# A nanobody against a HigB family toxin

A lysine, with its long, flexible arm and charged tip, sits beside an arginine on a strand of our target, a type II toxin-antitoxin system HigB family toxin from Truepera. The binder is a nanobody with three binding loops, CDR1 to CDR3.

Target sequence: MNVVAPRTLRAFWEKHPHAETPLRDWLKLMQGSSFTNFSKLREVFPSADYVAAQELSIFNIGGNKYRLVTFIRYTSQTVFIKRVMTHAEYTRWNAQRRP

Starting nanobody: QVQLVESGGGSVQAGGSLRLSCAASGSDGPFFAMGWFRQAPGKEREGVAALEVFGGPPYYADSVKGRFTVSLDNAKNTVYLQMNSLKPEDTALYYCAALDVDTGGALDPENYDYWGQGTQVTVSA

Computed backbone of the complex, before any changes:
Amino acid sequence: MNVVAPRTLRAFWEKHPHAETPLRDWLKLMQGSSFTNFSKLREVFPSADYVAAQELSIFNIGGNKYRLVTFIRYTSQTVFIKRVMTHAEYTRWNAQRRP
Amino acid sequence: QVQLVESGGGSVQAGGSLRLSCAASGSDGPFFAMGWFRQAPGKEREGVAALEVFGGPPYYADSVKGRFTVSLDNAKNTVYLQMNSLKPEDTALYYCAALDVDTGGALDPENYDYWGQGTQVTVSA
Repeated sequence: MNVVAPRTLRAFWEKHPHAETPLRDWLKLMQGSSFTNFSKLREVFPSADYVAAQELSIFNIGGNKYRLVTFIRYTSQTVFIKRVMTHAEYTRWNAQRRP
Repeated sequence: QVQLVESGGGSVQAGGSLRLSCAASGSDGPFFAMGWFRQAPGKEREGVAALEVFGGPPYYADSVKGRFTVSLDNAKNTVYLQMNSLKPEDTALYYCAALDVDTGGALDPENYDYWGQGTQVTVSA
């Protein structure tokens, strides 16, 4: 799949050095894969969450230390990186999400 | 192609209120953030207020805190700016903007990807 804005991953691991290896591993696996829908994606990423309201796919990175928020357009095989967070940042963000 | 269309600008006396709207269309999925920026004649464009599309606390310039409220209707892809207790120094061309990816600096105009044409707000003494 084509991954858009991979520079966002670099910006994050420059601040969080332990995130580099797991984010690079995620990027390599995503670029080398082709998924037709979220169900097929979960066969490779079983801990991934889907947010139906905004069609977001959220990945657990480095065990449970980081969260990667994406939008995936399956018709064009494109993954748009939206945000990378620590687990603590994600918990606060998710508690404050709009209805 | 992304289009941002502002509305709701106009002229008002000091102490008055205005509500700006910005409708977005043509994007590939949701934006990360939407915000309001302003530019007075002879000044640089500055951030006024912004929201992350998925949630989180809003961002405000110190000069507008407590007077302005930014809100978002996700179903309509529309961001609003409620401007209360308006002052002559709030006179500016107000722009809607959209940010596709979190690059930090939600009130930094250099980070925003898409821009509207602007709507004029004029506050008389």

Numbering runs sequentially along each chain, without an antibody scheme. Every structure here is a model, and every verdict on binding is a prediction drawn from it, not a measurement. Substitutions are always in the nanobody, and each variant is compared with the current lead, the best design so far.

## CDR2 and the middle of CDR3

Problem: What does G56D, an acid in place of a CDR2 glycine, do to the starting design?

Solution: G56D underperforms in silico. Neither the start nor this variant has a reliable binding pose, so no contact can explain the result.

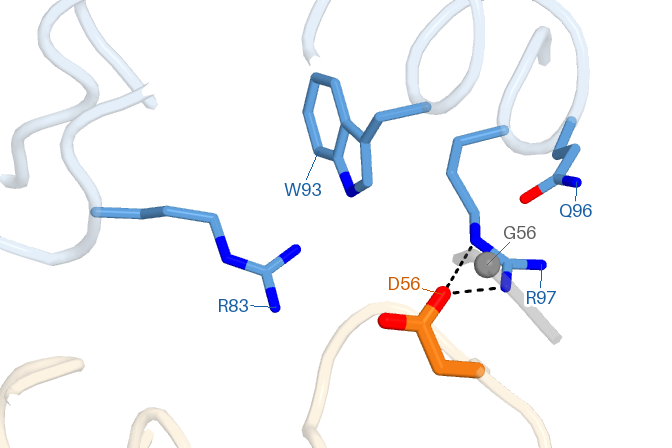
G56D is shown near target R83, W93, Q96 and R97, with the old side chain gray, the new one orange and target residues blue. The close-ups each come from a single predicted structure, whose polar contacts are dashed; the discussion ignores those that don't recur across predictions.

Problem: How does F54Y, which adds a hydroxyl to a CDR2 ring, compare?

Solution: F54Y also underperforms in silico. The ring becomes more polar, but the model still cannot place the nanobody with confidence.

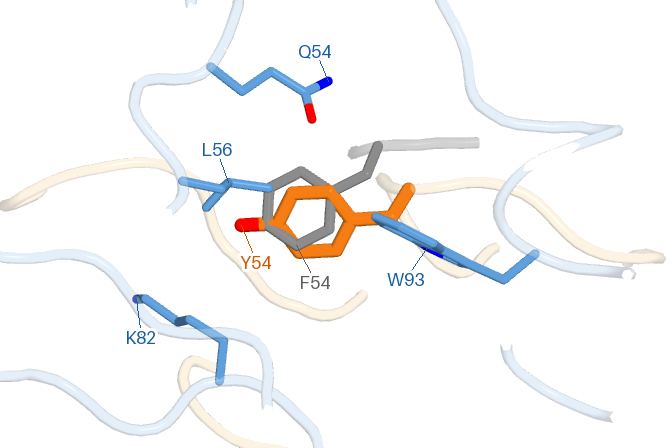
F54Y is shown with target Q54, L56, K82 and W93.

Problem: What follows from D102T in CDR3?

Solution: With D102T, the design underperforms in silico. A negative charge gives way to a small, branched side chain, and the pose remains uncertain.

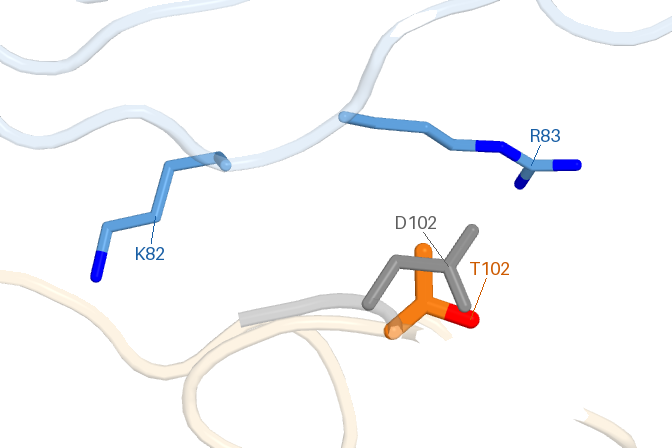
D102T is shown with target K82 and R83.

Problem: What if D102T is joined by G29M in CDR1 and L51D in CDR2?

Solution: The trio underperforms in silico. Without a dependable pose or separate tests, the roles of M29 and D51 are unknown.

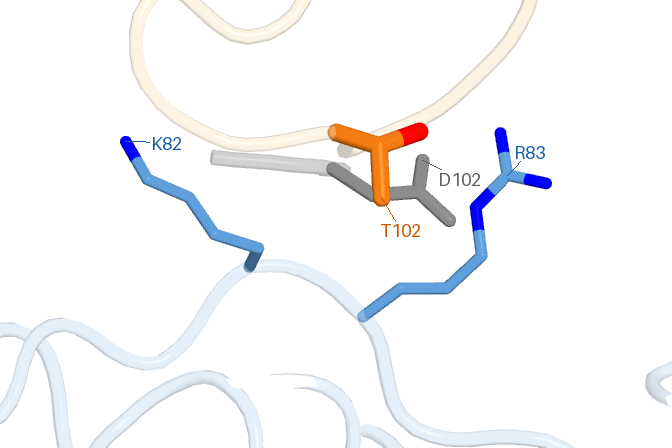
D102T, from the triple variant, is shown with target K82 and R83.

## Across the three loops

Problem: How do F32L in CDR1 and D100E and V101T in CDR3 fare together?

Solution: This variant underperforms in silico. It removes a ring, lengthens an acid and adds a hydroxyl, yet no clear interface emerges.

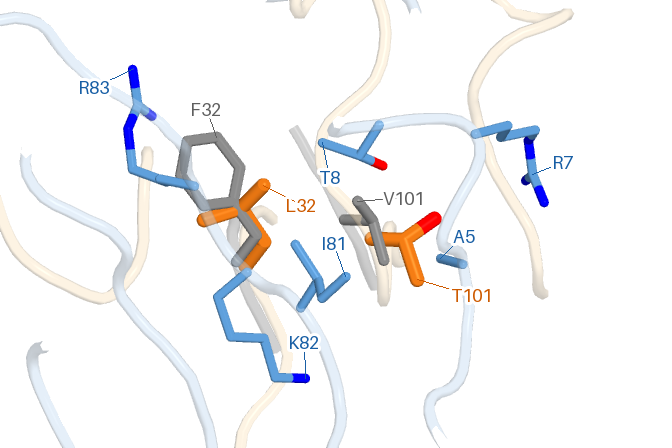
V101T and F32L are shown with target A5, R7, T8, K82 and R83.

Problem: What comes of E52R and G56V in CDR2, with D102E in CDR3?

Solution: In silico, the set underperforms. Reversing one charge and enlarging two residues leaves the docking unresolved, with no contacts to interpret.

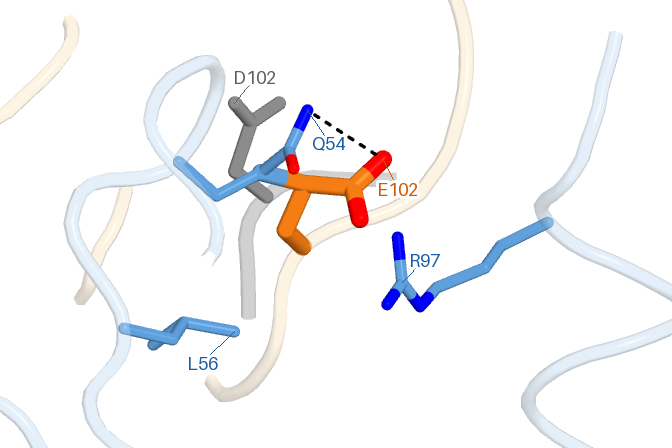
D102E is shown with target Q54, L56 and R97, the old binder laid onto the new pose.

Problem: What is the effect of G55D, at the other CDR2 glycine?

Solution: G55D roughly matches the current lead in silico. The pose is still doubtful and the substitution is not kept.

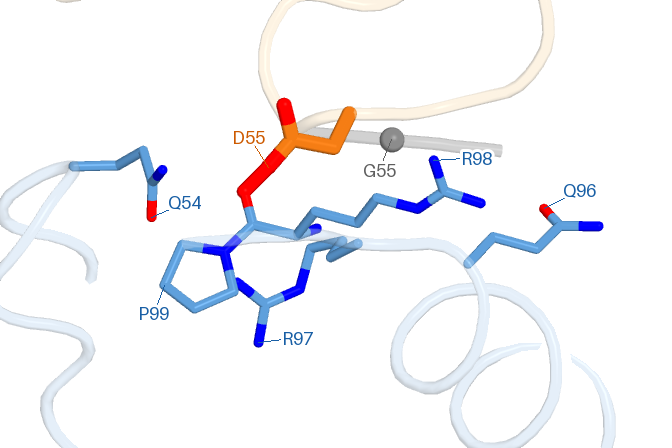
G55D is shown with target Q54, Q96, R97 and R98.

Problem: What happens with V101D, an acid for a hydrophobic CDR3 residue?

Solution: V101D outperforms the start in silico and becomes the current lead. A confident pose now appears. D101 forms a salt bridge with target R7 and a hydrogen bond with T8, both in a helix, and rests against target A5, R7 and K82. Valine's side chain can make neither polar bond, which probably explains the gain.

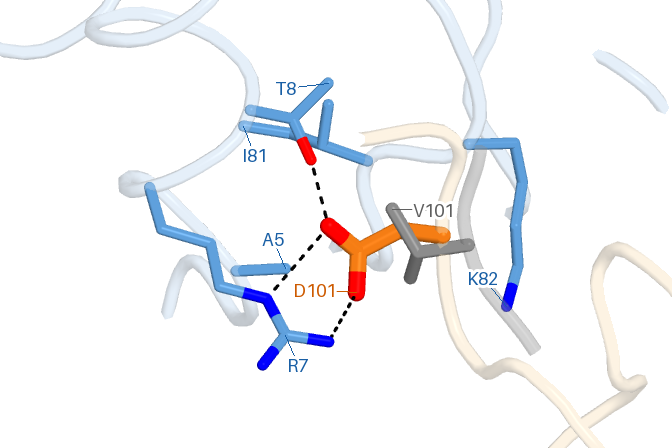
V101D is shown with target A5, R7, T8, I81 and K82.

Problem: On this lead, how do D28Y in CDR1 and F54Y and G56D in CDR2 perform?

Solution: They underperform by a wide margin in silico, and the pose is no longer reliable. In the lead, D28 pairs with the charge of target R73 and leans on F80. Nanobody F54 lies against target Q54, L56 and K82, while nanobody G56 only grazes Q96. Both CDR2 substitutions fared poorly alone earlier, so the lost salt bridge need not be the cause.

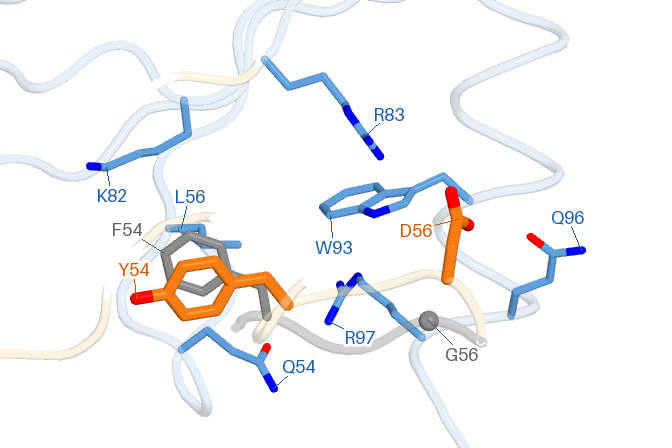
F54Y and G56D are shown with target Q54, L56, K82 and Q96, the variant laid onto the earlier design's pose.

## CDR1 and the aspartates of CDR3

Problem: What results from D28L and F31P in CDR1, with D113S in CDR3?

Solution: The combination underperforms heavily in silico and has no trustworthy pose. It removes two of the lead's salt bridges, D28 to target R73 and D113 to target R7. F31 only brushes target K82, but proline could reshape the loop. Any of these may contribute.

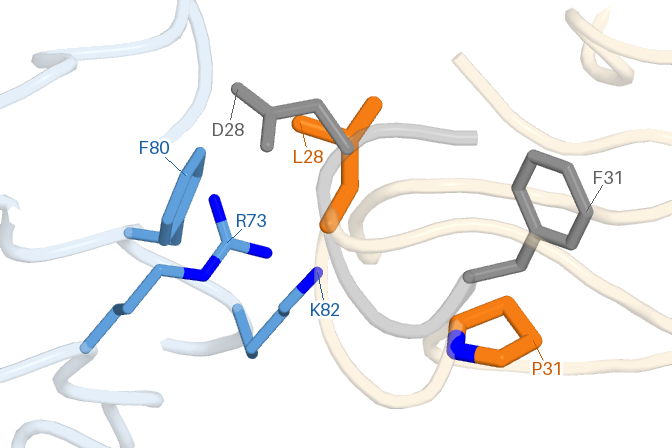
D28L and F31P are shown with target R73, F80 and K82.

Problem: How does the lead respond to P30G, D100I and D113L?

Solution: The variant greatly underperforms in silico, and its placement becomes uncertain. In the lead, P30 sits against target F71, and the backbones of P30 and D100 both hydrogen-bond to target K82. Glycine may loosen CDR1, while the two hydrophobic replacements remove acids from a basic site, including a partner of target R7.

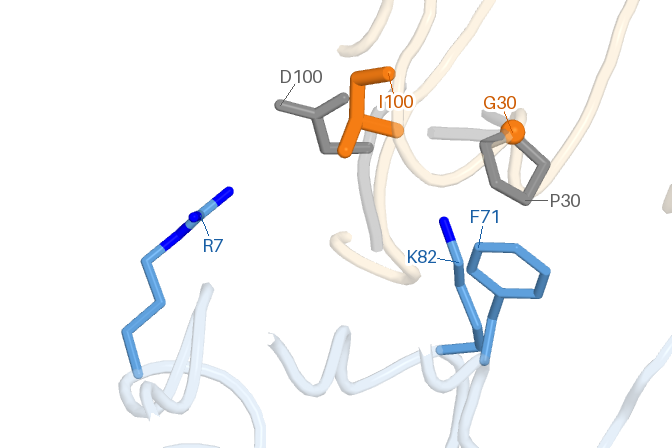
P30G and D100I are shown with target R7, F71 and K82.

Problem: What about F32Y with two charge reversals, D100R and D113R?

Solution: In silico this set underperforms badly, leaving no convincing pose. The lead's F32 packs against target K82 and R83. The arginines replace residues bonded to target K82 and R7, so charge repulsion is plausible, though the tyrosine may share responsibility.

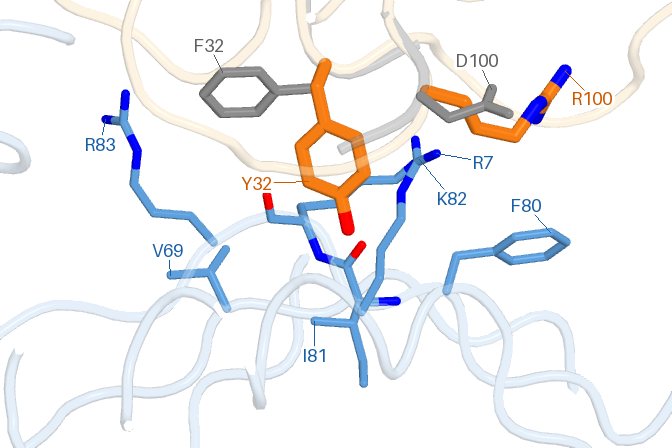
F32Y and D100R are shown with target R7, F80, K82 and R83, the variant laid onto the earlier design's pose.

Problem: How does F32Y fare alongside G55I and D102Y?

Solution: These three underperform sharply in silico, again without a settled pose. The lead's G55 lightly touches target W93 and R97, where isoleucine might not fit. Its D102 bonds backbone to backbone with target K82, and both packs and forms a salt bridge with R83. This variant cannot separate those changes from the added hydroxyl at position 32.

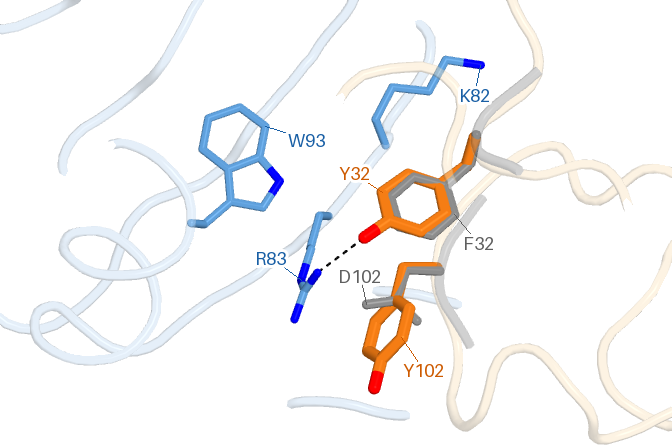
D102Y and F32Y are shown with target K82, R83 and W93.

## CDR3 and its neighbouring loops

Problem: What does D102Y do alone?

Solution: D102Y outperforms in silico and is carried forward. Y102 gives up the salt bridge to target R83 but keeps the packing there and the backbone bond to K82. An aromatic ring can lie well against arginine, which may repay the lost charge pair. Nanobody T103 also shifts from target R7 to T8 and A11. The previous setback therefore seems to involve F32Y, G55I or both.

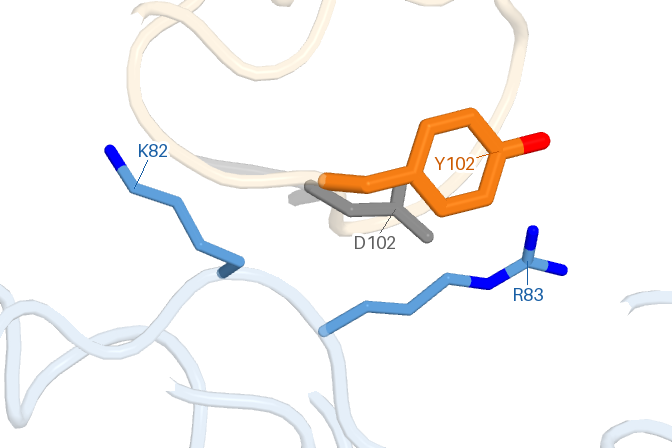
D102Y is shown with target K82 and R83.

Problem: Where do D28R in CDR1 and L99R and D101Q in CDR3 take the design?

Solution: Together they outperform in silico, giving a new current lead. R28 loses the salt bridge to target R73 but retains its backbone bond to that residue and its packing on F80, and adds V4. Q101 gives up the salt bridge to target R7, instead hydrogen-bonding to the backbone of A5 and T8 and lying against R7, T8 and K82. Nanobody position 99 has no lasting target contact before or after.

Elsewhere, the Y102 backbone gains a bond to target T8, while E52 loses a salt bridge to target R83 and T103 leaves target A11. Close fit may matter more than charge here, but no single substitution can yet be credited.

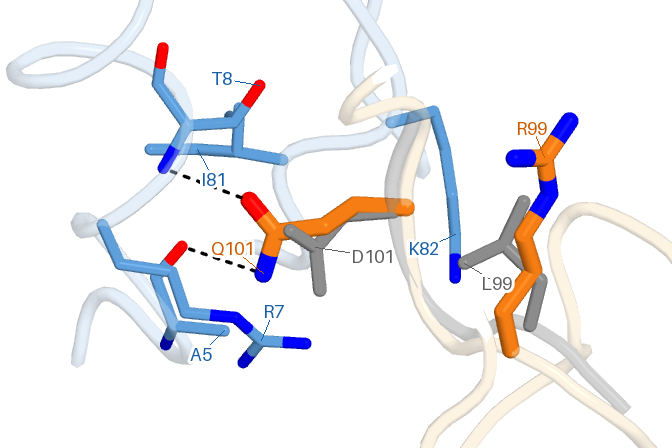
D101Q and L99R are shown with target A5, R7, T8, I81 and K82.

Problem: What is the outcome of P57Y in CDR2 with Y102Q and D113Y in CDR3?

Solution: The variant underperforms severely in silico and cannot be docked with confidence. It alters three contact points at once: P57 against target Q96, the Y102 ring against target R83, and the D113 salt bridge to target R7. Their shares are unknown.

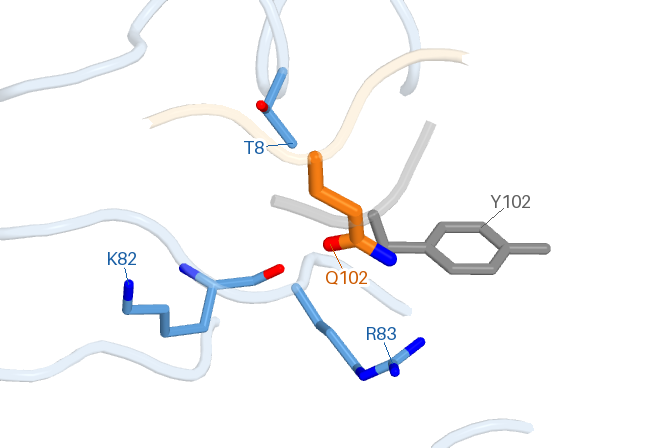
Y102Q is shown with target T8, K82 and R83.

Problem: How does Y102P compare with the current lead?

Solution: Y102P underperforms by a large margin in silico, with no reliable pose. Y102 uses its backbone to bond with target T8 and K82. Proline lacks a backbone NH, restricts the loop's shape and offers no aromatic ring to target R83, so it probably disrupts both bonding and packing.

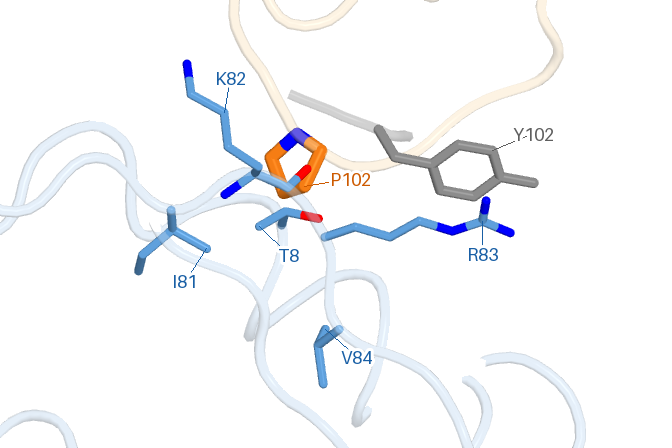
Y102P is shown with target T8, K82 and R83, the variant laid onto the earlier design's pose.

Problem: What happens when R28D restores the original CDR1 aspartate?

Solution: R28D underperforms in silico, so R28 stays. D28 keeps the backbone bond to target R73 and the F80 contact, and salt bridges return from D28 to target R73 and from E52 to target R83. However, the packing on target V4 disappears. Arginine's longer reach across this hydrophobic patch appears to be worth more than those charge pairs.

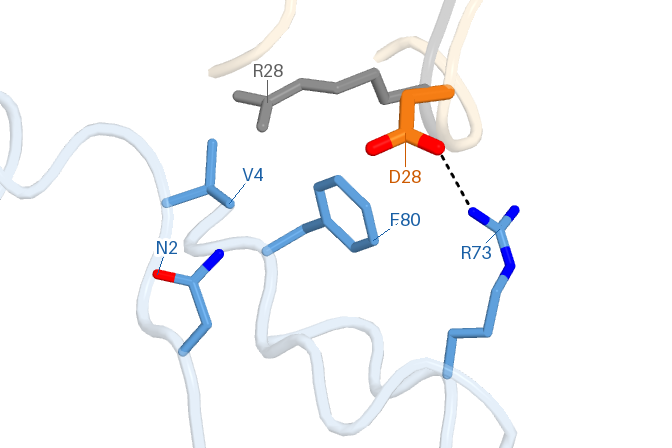
R28D is shown with target N2, V4, R73 and F80.

## What the target wants

The best design carries D28R, L99R, V101Q and D102Y. It far outperforms the start in silico and has a confidently predicted interface.

Final nanobody: QVQLVESGGGSVQAGGSLRLSCAASGSRGPFFAMGWFRQAPGKEREGVAALEVFGGPPYYADSVKGRFTVSLDNAKNTVYLQMNSLKPEDTALYYCAARDQYTGGALDPENYDYWGQGTQVTVSA

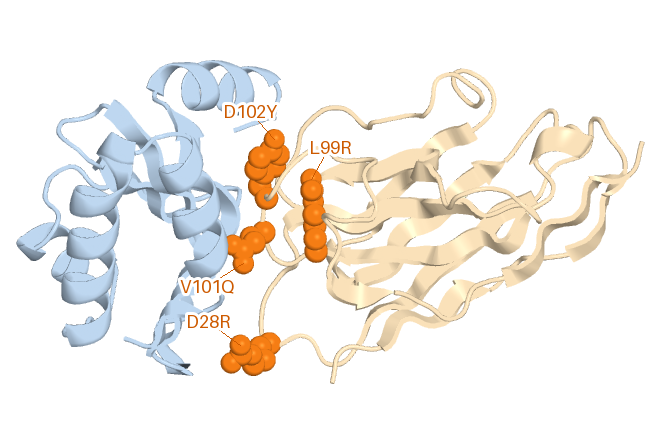
The whole final complex is shown with the target pale blue, the binder pale orange and side chains that differ from the start as orange spheres.

The predictions favor a binder that surrounds target K82, with backbone hydrogen bonds from nanobody P30, D100 and Y102 and packing from F32, F54 and Q101. Position 101 suits a polar side chain that can bond near target T8, as aspartate and glutamine do. Tyrosine is preferred at 102, against target R83, and a long arginine at 28, across target V4 and F80. At the edges, E52 hydrogen-bonds to target W93, P57 rests on target Q96 and D113 pairs with target R7. The value of R99 is unresolved.

The predictions argue against proline at 102 and, less directly, against replacing F32, D100 or D113, which were changed only in combinations. They also caution against adding acids simply because the site is basic: at both 28 and 102, a side chain with more packing surface is favored over one that makes a salt bridge.